Interviewer: The target is bacterial methionine aminopeptidase: MIIIKSQRELELMRKAGKITALALEEIEKHIKPGITTLELNKIAEEFILSQNATPTFKGYQGFPAAICTSVNEEVVHGIPGLKILKDGDIISVDVGAEFEGYNGDAARTFPVGNVKSDAMHLIEVTKQSFFEGIAYAKPGYRLSDISNAVQRYVESHNFSVVRDYVGHGIGQKMHEDPQIPNFGPPGKGPRLRQGMTLAIEPMVNMGGYEVYTLENNWTVVTKDGSLSAHYENTIAITDGEPEILTMI

The starting nanobody, numbered sequentially like the target, is: DVQLVESGGGLVQPGGSLRLSCAASGFTLIIFDMGWFRQAPGKEREFIGAIRISSGTTFYAVSVKGRFTISRDNSKNTLYLQMNSLRPEDTAVYYCAAAVFDPSTFTLDIYWGQGTLVTVSS

Predicted complex (target, then binder):
Amino acid sequence: MIIIKSQRELELMRKAGKITALALEEIEKHIKPGITTLELNKIAEEFILSQNATPTFKGYQGFPAAICTSVNEEVVHGIPGLKILKDGDIISVDVGAEFEGYNGDAARTFPVGNVKSDAMHLIEVTKQSFFEGIAYAKPGYRLSDISNAVQRYVESHNFSVVRDYVGHGIGQKMHEDPQIPNFGPPGKGPRLRQGMTLAIEPMVNMGGYEVYTLENNWTVVTKDGSLSAHYENTIAITDGEPEILTMI
Amino acid sequence: DVQLVESGGGLVQPGGSLRLSCAASGFTLIIFDMGWFRQAPGKEREFIGAIRISSGTTFYAVSVKGRFTISRDNSKNTLYLQMNSLRPEDTAVYYCAAAVFDPSTFTLDIYWGQGTLVTVSS
């Protein structure tokens, strides 16, 4: 069952989304060669707590950290640690913040220092695929219209869409119905209705779409070792254009 | 409680080699990464290299890439740093570090050893 949010719930989600977006901005300020991913995690956790919110991912299904930090071939759910960022790396940072019982969820992929042009292109295509998808995030369209638009855009640039991981509904729970694939034929699934709140999160591989989970049971990597990028926002469906809750 | 004990430091001539060891012990905690840092007199602590336990992937600072090698004995929970082609500027106190997760508190922190001195001089 897809939960429709009231105006009061949307106000809380706007606040959670703003905190999430500000956390990503705070993290971005510290992304440079020489920093460890654990230092980024500490910065993020302290920021979220300072906003009277909690990092949703910490302890979520046993996840050991406040944020996910996924470097280069790591797709999602990278565990912060002693890995040091190097010039030319790309890093996807995924943040969840809970404010007064409601969640925001967002991710960005950042270049570290000077990255190669193909890596920047991957980052840019991944970000733009989100915007191509949400052009269909309106009443009158179906869920798979979003999924199809993401896939078409990504594949037109000769990248691939990760298939094993999906976007989701979001609200009082970080993961609510529906599941939102980043691929598929148009015109399928639930009709989009005002008051739905959705995490739309393209995950794009430079090479093939296949991924696998490392032995830590969390970190997902590309099967072929190619770069991967992640871009995500929480949105609300309105009677017109979608409202992006995790952008400033 | 994770404890990290370094050994193998000492005096070595320029161009020489040295192997450092770091033994980790603890009874309830999970180690995600192990690595090496160093601190020369009057300088900030510098990252040398680390290994991600789950993947075995190693990472190195540019200043030591090609000269230093990190390896691990999984059965002994022991980290090694093989240092070759040593230079006077490699003189420092070398620290073992670990990113350690405590599942009872959901805390992920860095634990540090006490350090072992490496001196490279004629």

Designer: Nothing here was made or tested; structures and outcomes alike are predictions.

Interviewer: The binder's CDR1 Asp33 touches target Gly81 and Leu82, hydrogen-bonding to the latter's backbone. Does Asp33 to Tyr help or harm?

Designer: It harms predicted binding. No reliable pose emerges; perhaps the ring cannot replace that hydrogen bond.

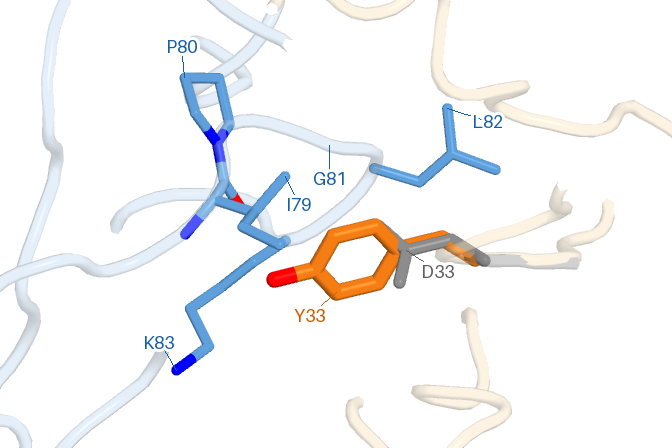
Asp33 to Tyr overlaid on the earlier pose near target Leu82, with the old side chain gray, the new orange and target residues blue. Here and below, any dashes link polar atoms that lie close in one sampled model; the discussion ignores those that don't recur across predictions.

Interviewer: Should Gly35 to Trp, Leu108 to Lys and Asp109 to Trp improve things? Gly35 grazes target Leu82; in CDR3, Leu108 meets target Leu38 and Pro80, and Asp109 brushes Leu38.

Designer: No, expect a steep decline. Placement becomes uncertain, possibly from crowding or charge against a hydrophobic patch.

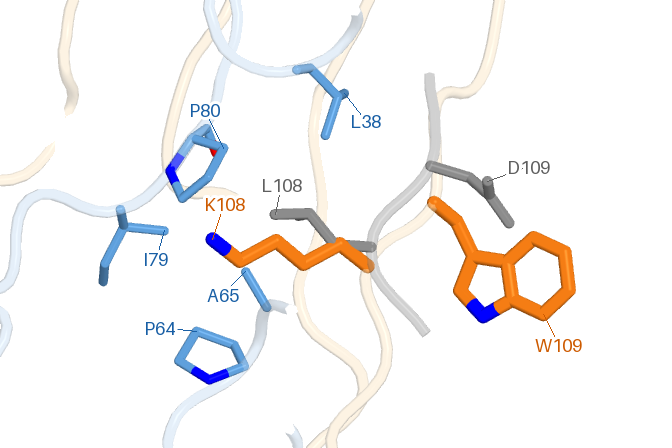
Leu108 to Lys and Asp109 to Trp on the earlier pose, near target Leu38 and Pro80.

Interviewer: I can only fund improvements. Do Ala50 to Ile, Ser54 to Asn and Phe59 to Leu qualify? These CDR2 positions touch target Leu82, Asn216 and Lys83, respectively.

Designer: They don't; predicted binding drops sharply. No convincing complex forms, and blame can't be apportioned.

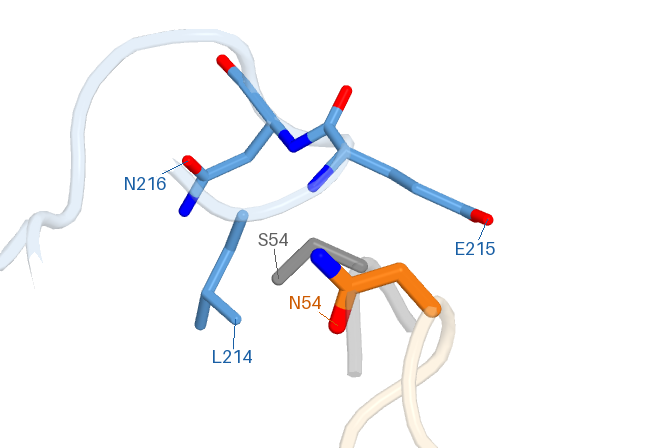
Ser54 to Asn near target Glu215 and Asn216.

Interviewer: Rank Asp33 to Met, Ser54 to His and Ala97 to Tyr against the incumbent, still the starting design. Asp33 bonds to target Leu82, which Ala97 skims; Ser54 meets target Asn216.

Designer: The incumbent is predicted stronger. The variant's pose is unresolved, though methionine cannot reproduce aspartate's hydrogen bond.

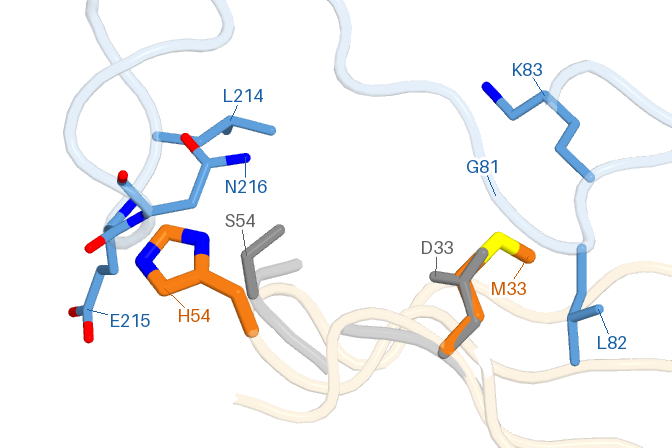
Ser54 to His and Asp33 to Met on the earlier pose, near target Asn216 and Leu82.

Interviewer: Phe59 rests against target Lys83. Does Phe59 to Ile alone help or harm?

Designer: It harms predicted binding badly, leaving no trustworthy pose. A flat ring may suit lysine's long side chain better.

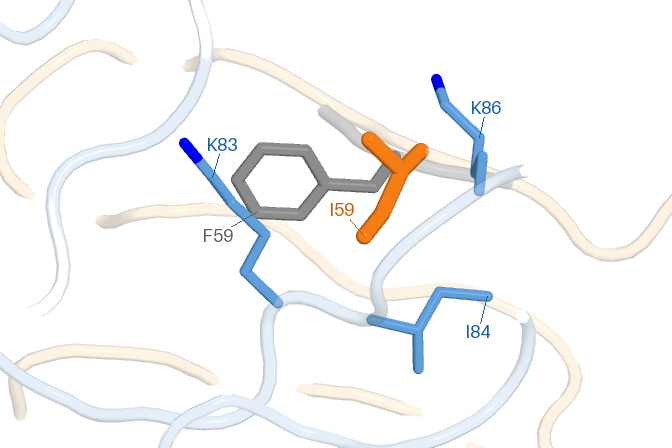
Phe59 to Ile near target Lys83 and Ile84.

Interviewer: Should we expect gains from Arg52 to Glu, Ala99 to Asn and Thr107 to Ser? Arg52 hydrogen-bonds to target Ile79's backbone; in CDR3, Ala99 touches target Leu82 and Thr107 has no steady partner.

Designer: Yes, improvement is expected, and all three carry forward. Glu52 forms a salt bridge with target Lys83, despite the target's like-charged Glu74 nearby. Asn99 bonds to target Pro80's backbone and touches Gly81, while framework Phe37 reaches target Leu82. The polar pairings may outweigh packing lost at target Lys58 and Pro80, but this step isolates no substitution.

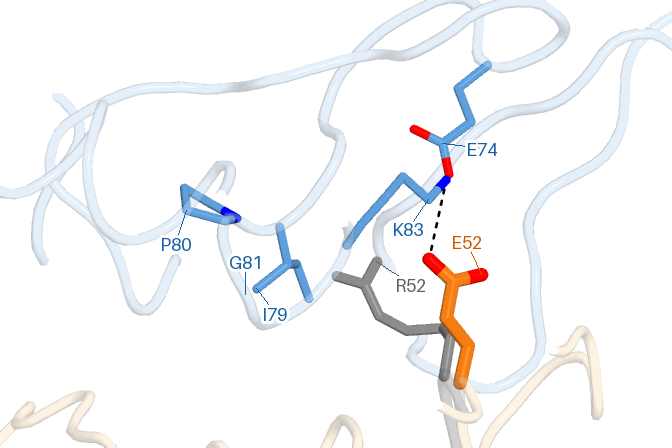
Arg52 to Glu near target Glu74, Ile79 and Lys83.

Interviewer: Do Asp33 to Trp, Met34 to Phe and Ala98 to Ile merit funding? Asp33 bonds to target Leu82; the others hardly reach it.

Designer: No, computed binding falls heavily, with no dependable pose. The added bulk may not fit around Leu82.

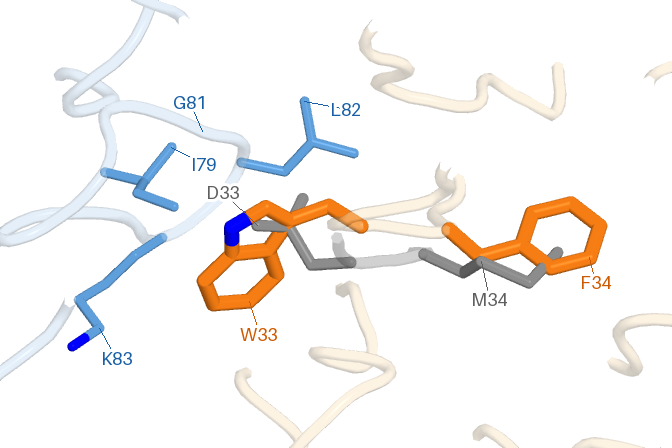
Asp33 to Trp and Met34 to Phe near target Gly81 and Leu82.

Interviewer: CDR3's Phe106 lies against target Gly59 and Gly62. Which ranks higher, Phe106 to Thr or the incumbent?

Designer: The variant is predicted stronger and becomes the incumbent. Thr106 settles against target Lys58; a smaller residue may seat the loop better.

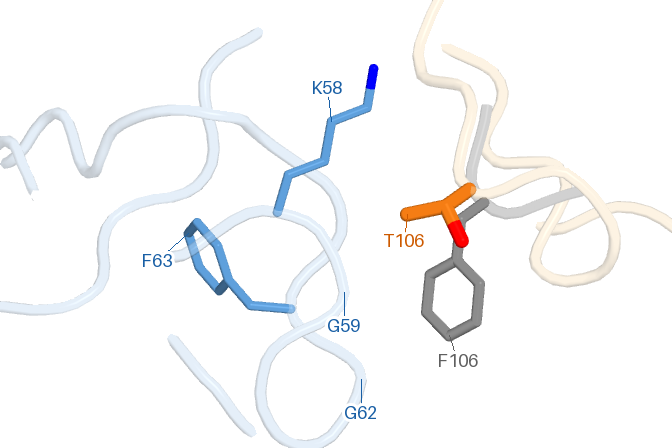
Phe106 to Thr near target Lys58, Gly59 and Gly62.

Interviewer: Do Glu52 to Gln, Ser54 to Lys and Phe101 to Tyr help or harm? Their current target partners are Lys83, Asn216 and Pro64, respectively.

Designer: They harm modelled binding. Lys54 and Tyr101 keep those partners, and binder Asp109 pairs with target Lys42, but Gln52 loses the Lys83 salt bridge, a possible cause.

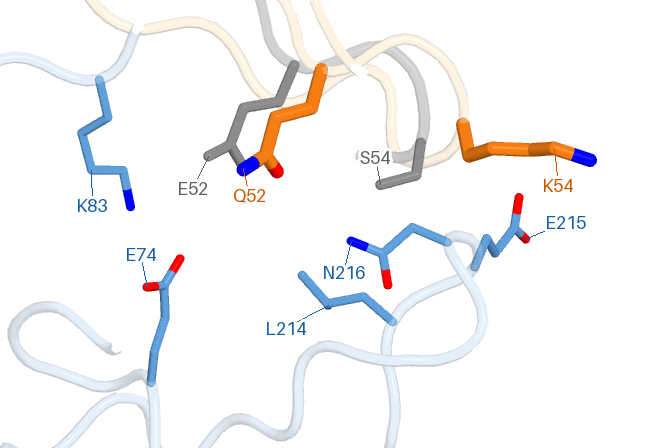
Ser54 to Lys and Glu52 to Gln near target Asn216 and Lys83.

Interviewer: CDR1's Gly35 scarcely meets target Leu82. Would Gly35 to Tyr improve the binder?

Designer: No, expect a large decline. Tyr35 packs against Leu82 and bonds to its backbone, but Asp33 loses both those interactions, suggesting tyrosine displaces a better partner.

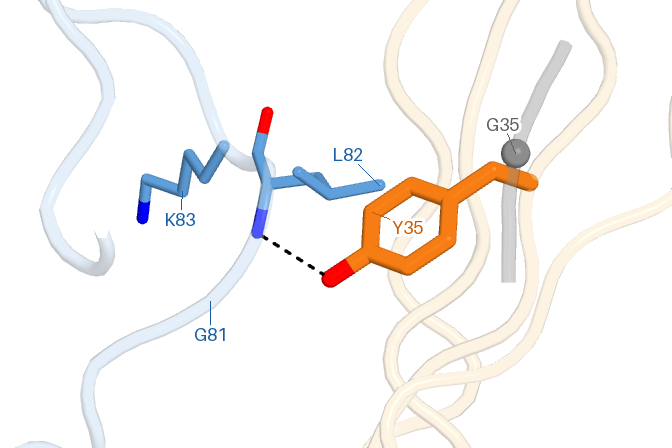
Gly35 to Tyr near target Leu82.

Interviewer: Does Gly35 to Leu, at that same glancing contact, make the budget?

Designer: It doesn't; predicted binding plunges, with no clear placement. Both substitutions suggest there is little room here.

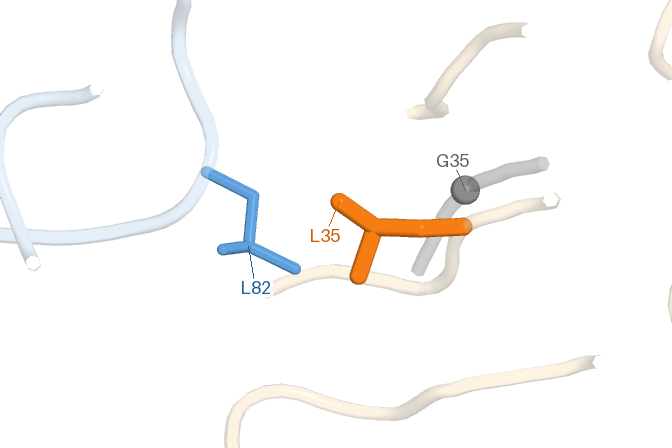
Gly35 to Leu beside target Leu82.

Interviewer: Return to Asp33, against target Gly81 and Leu82. How does Asp33 to Gly rank?

Designer: The incumbent is computed to bind more strongly. Gly33 only skims Leu82, although binder Asn99 now touches it. Since shrinking hurts too, the hydrogen bond probably matters.

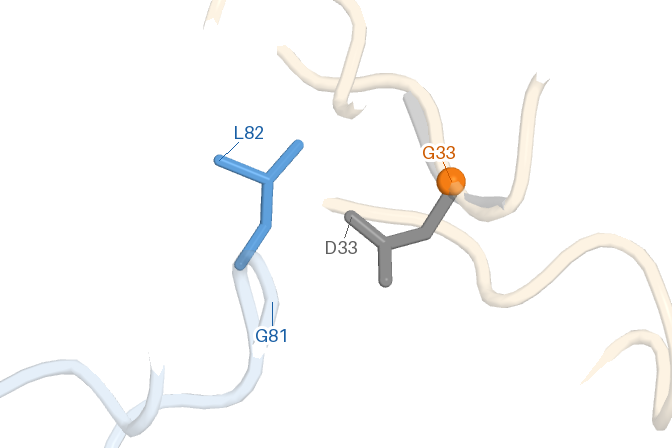
Asp33 to Gly near target Gly81 and Leu82.

Interviewer: CDR2's Thr57 has no lasting target contact. Does Thr57 to Arg help or harm?

Designer: It helps predicted binding and is kept. Arg57 forms salt bridges with target Glu73 and Glu74, apparently outweighing repulsion from target Lys83. Binder Ser54 also gains a hydrogen bond to target Asn216's backbone.

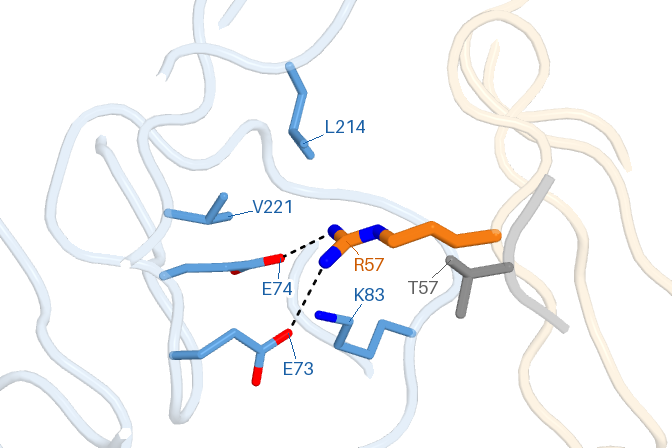
Thr57 to Arg near target Glu73, Glu74 and Lys83.

Interviewer: CDR3's Ile110 sits against target Leu82. Should Ile110 to Lys bring improvement?

Designer: No, expect a severe decline. The pose becomes doubtful, plausibly because charge suits this greasy contact poorly.

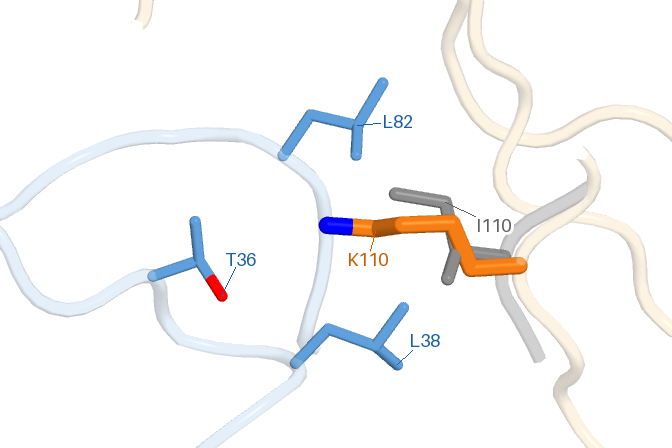
Ile110 to Lys on the earlier pose, near target Leu38 and Leu82.

Interviewer: Are Arg57 to Tyr, Leu108 to Ile and Ile110 to Leu worth funding? Arg57 pairs with the target glutamates; the others touch target Leu38 and Leu82, respectively.

Designer: No, modelled binding goes far down. Ile108 and Leu110 broaden their packing, but Tyr57 loses the salt bridges, which may matter more.

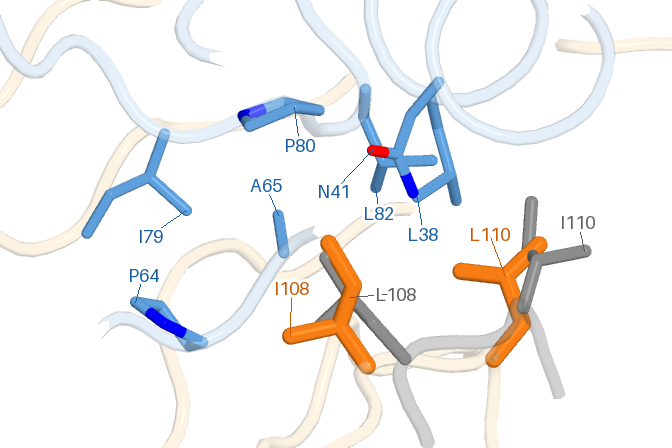
Leu108 to Ile and Ile110 to Leu near target Leu38, Pro64 and Leu82.

Interviewer: Rank Leu29 to Phe, Phe32 to Leu and Arg57 to Ser against the incumbent. In CDR1, Leu29 lacks a steady partner and Phe32 covers target Pro64 and Ile79; Arg57 holds the glutamates.

Designer: The incumbent is predicted far stronger. Phe29 and Ser57 make no stable contact, and Leu32 hardly reaches its partners. Lost packing and lost salt bridges could both contribute.

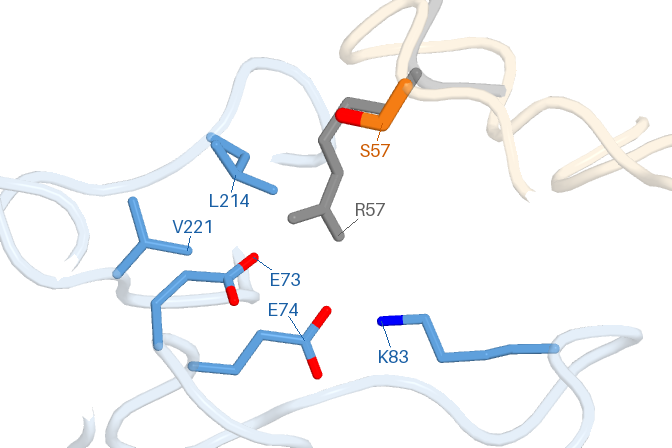
Arg57 to Ser near target Glu73 and Glu74.

Interviewer: Which design comes out best?

Designer: The one carrying Arg52 to Glu, Thr57 to Arg, Ala99 to Asn, Phe106 to Thr and Thr107 to Ser, predicted to bind far better than the start, with a confident interface: DVQLVESGGGLVQPGGSLRLSCAASGFTLIIFDMGWFRQAPGKEREFIGAIEISSGRTFYAVSVKGRFTISRDNSKNTLYLQMNSLRPEDTAVYYCAANVFDPSTTSLDIYWGQGTLVTVSS

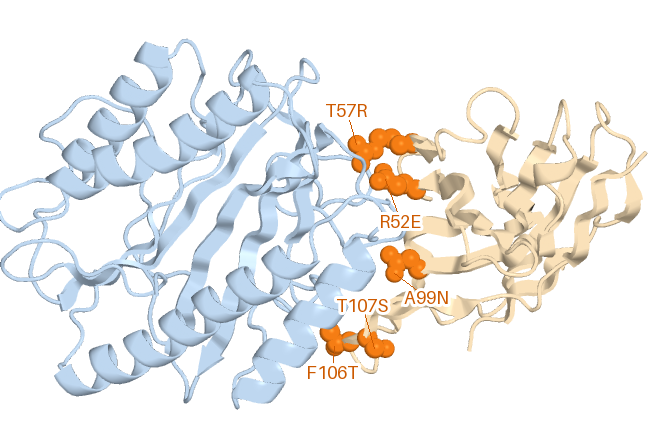
The final complex, with the target pale blue, the binder pale orange and substituted side chains as orange spheres.

Interviewer: What does this target want from a binder?

Designer: The predictions favor gripping the target loop from Ile79 to Ile84. Short polar side chains, binder Asp33 and Asn99, hydrogen-bond to its backbone, while hydrophobic Phe32, Phe37, Phe47, Phe59 and Ile110 pack along it. Binder Phe101 and Leu108 add nonpolar cover for target Pro64 and Leu38.

Around that core, they favor a long positive side chain at binder position 57 for target Glu73 and Glu74, and small polar residues at 54 and 106 for target Asn216 and Lys58. Binder Glu52 is less certain: it arrives with other substitutions, and its salt bridge is absent from the final model.

They disfavor replacing the binder's Asp33, adding bulk at Gly35, removing Phe59's ring, putting lysine at 110, or trading Arg57 for extra packing elsewhere.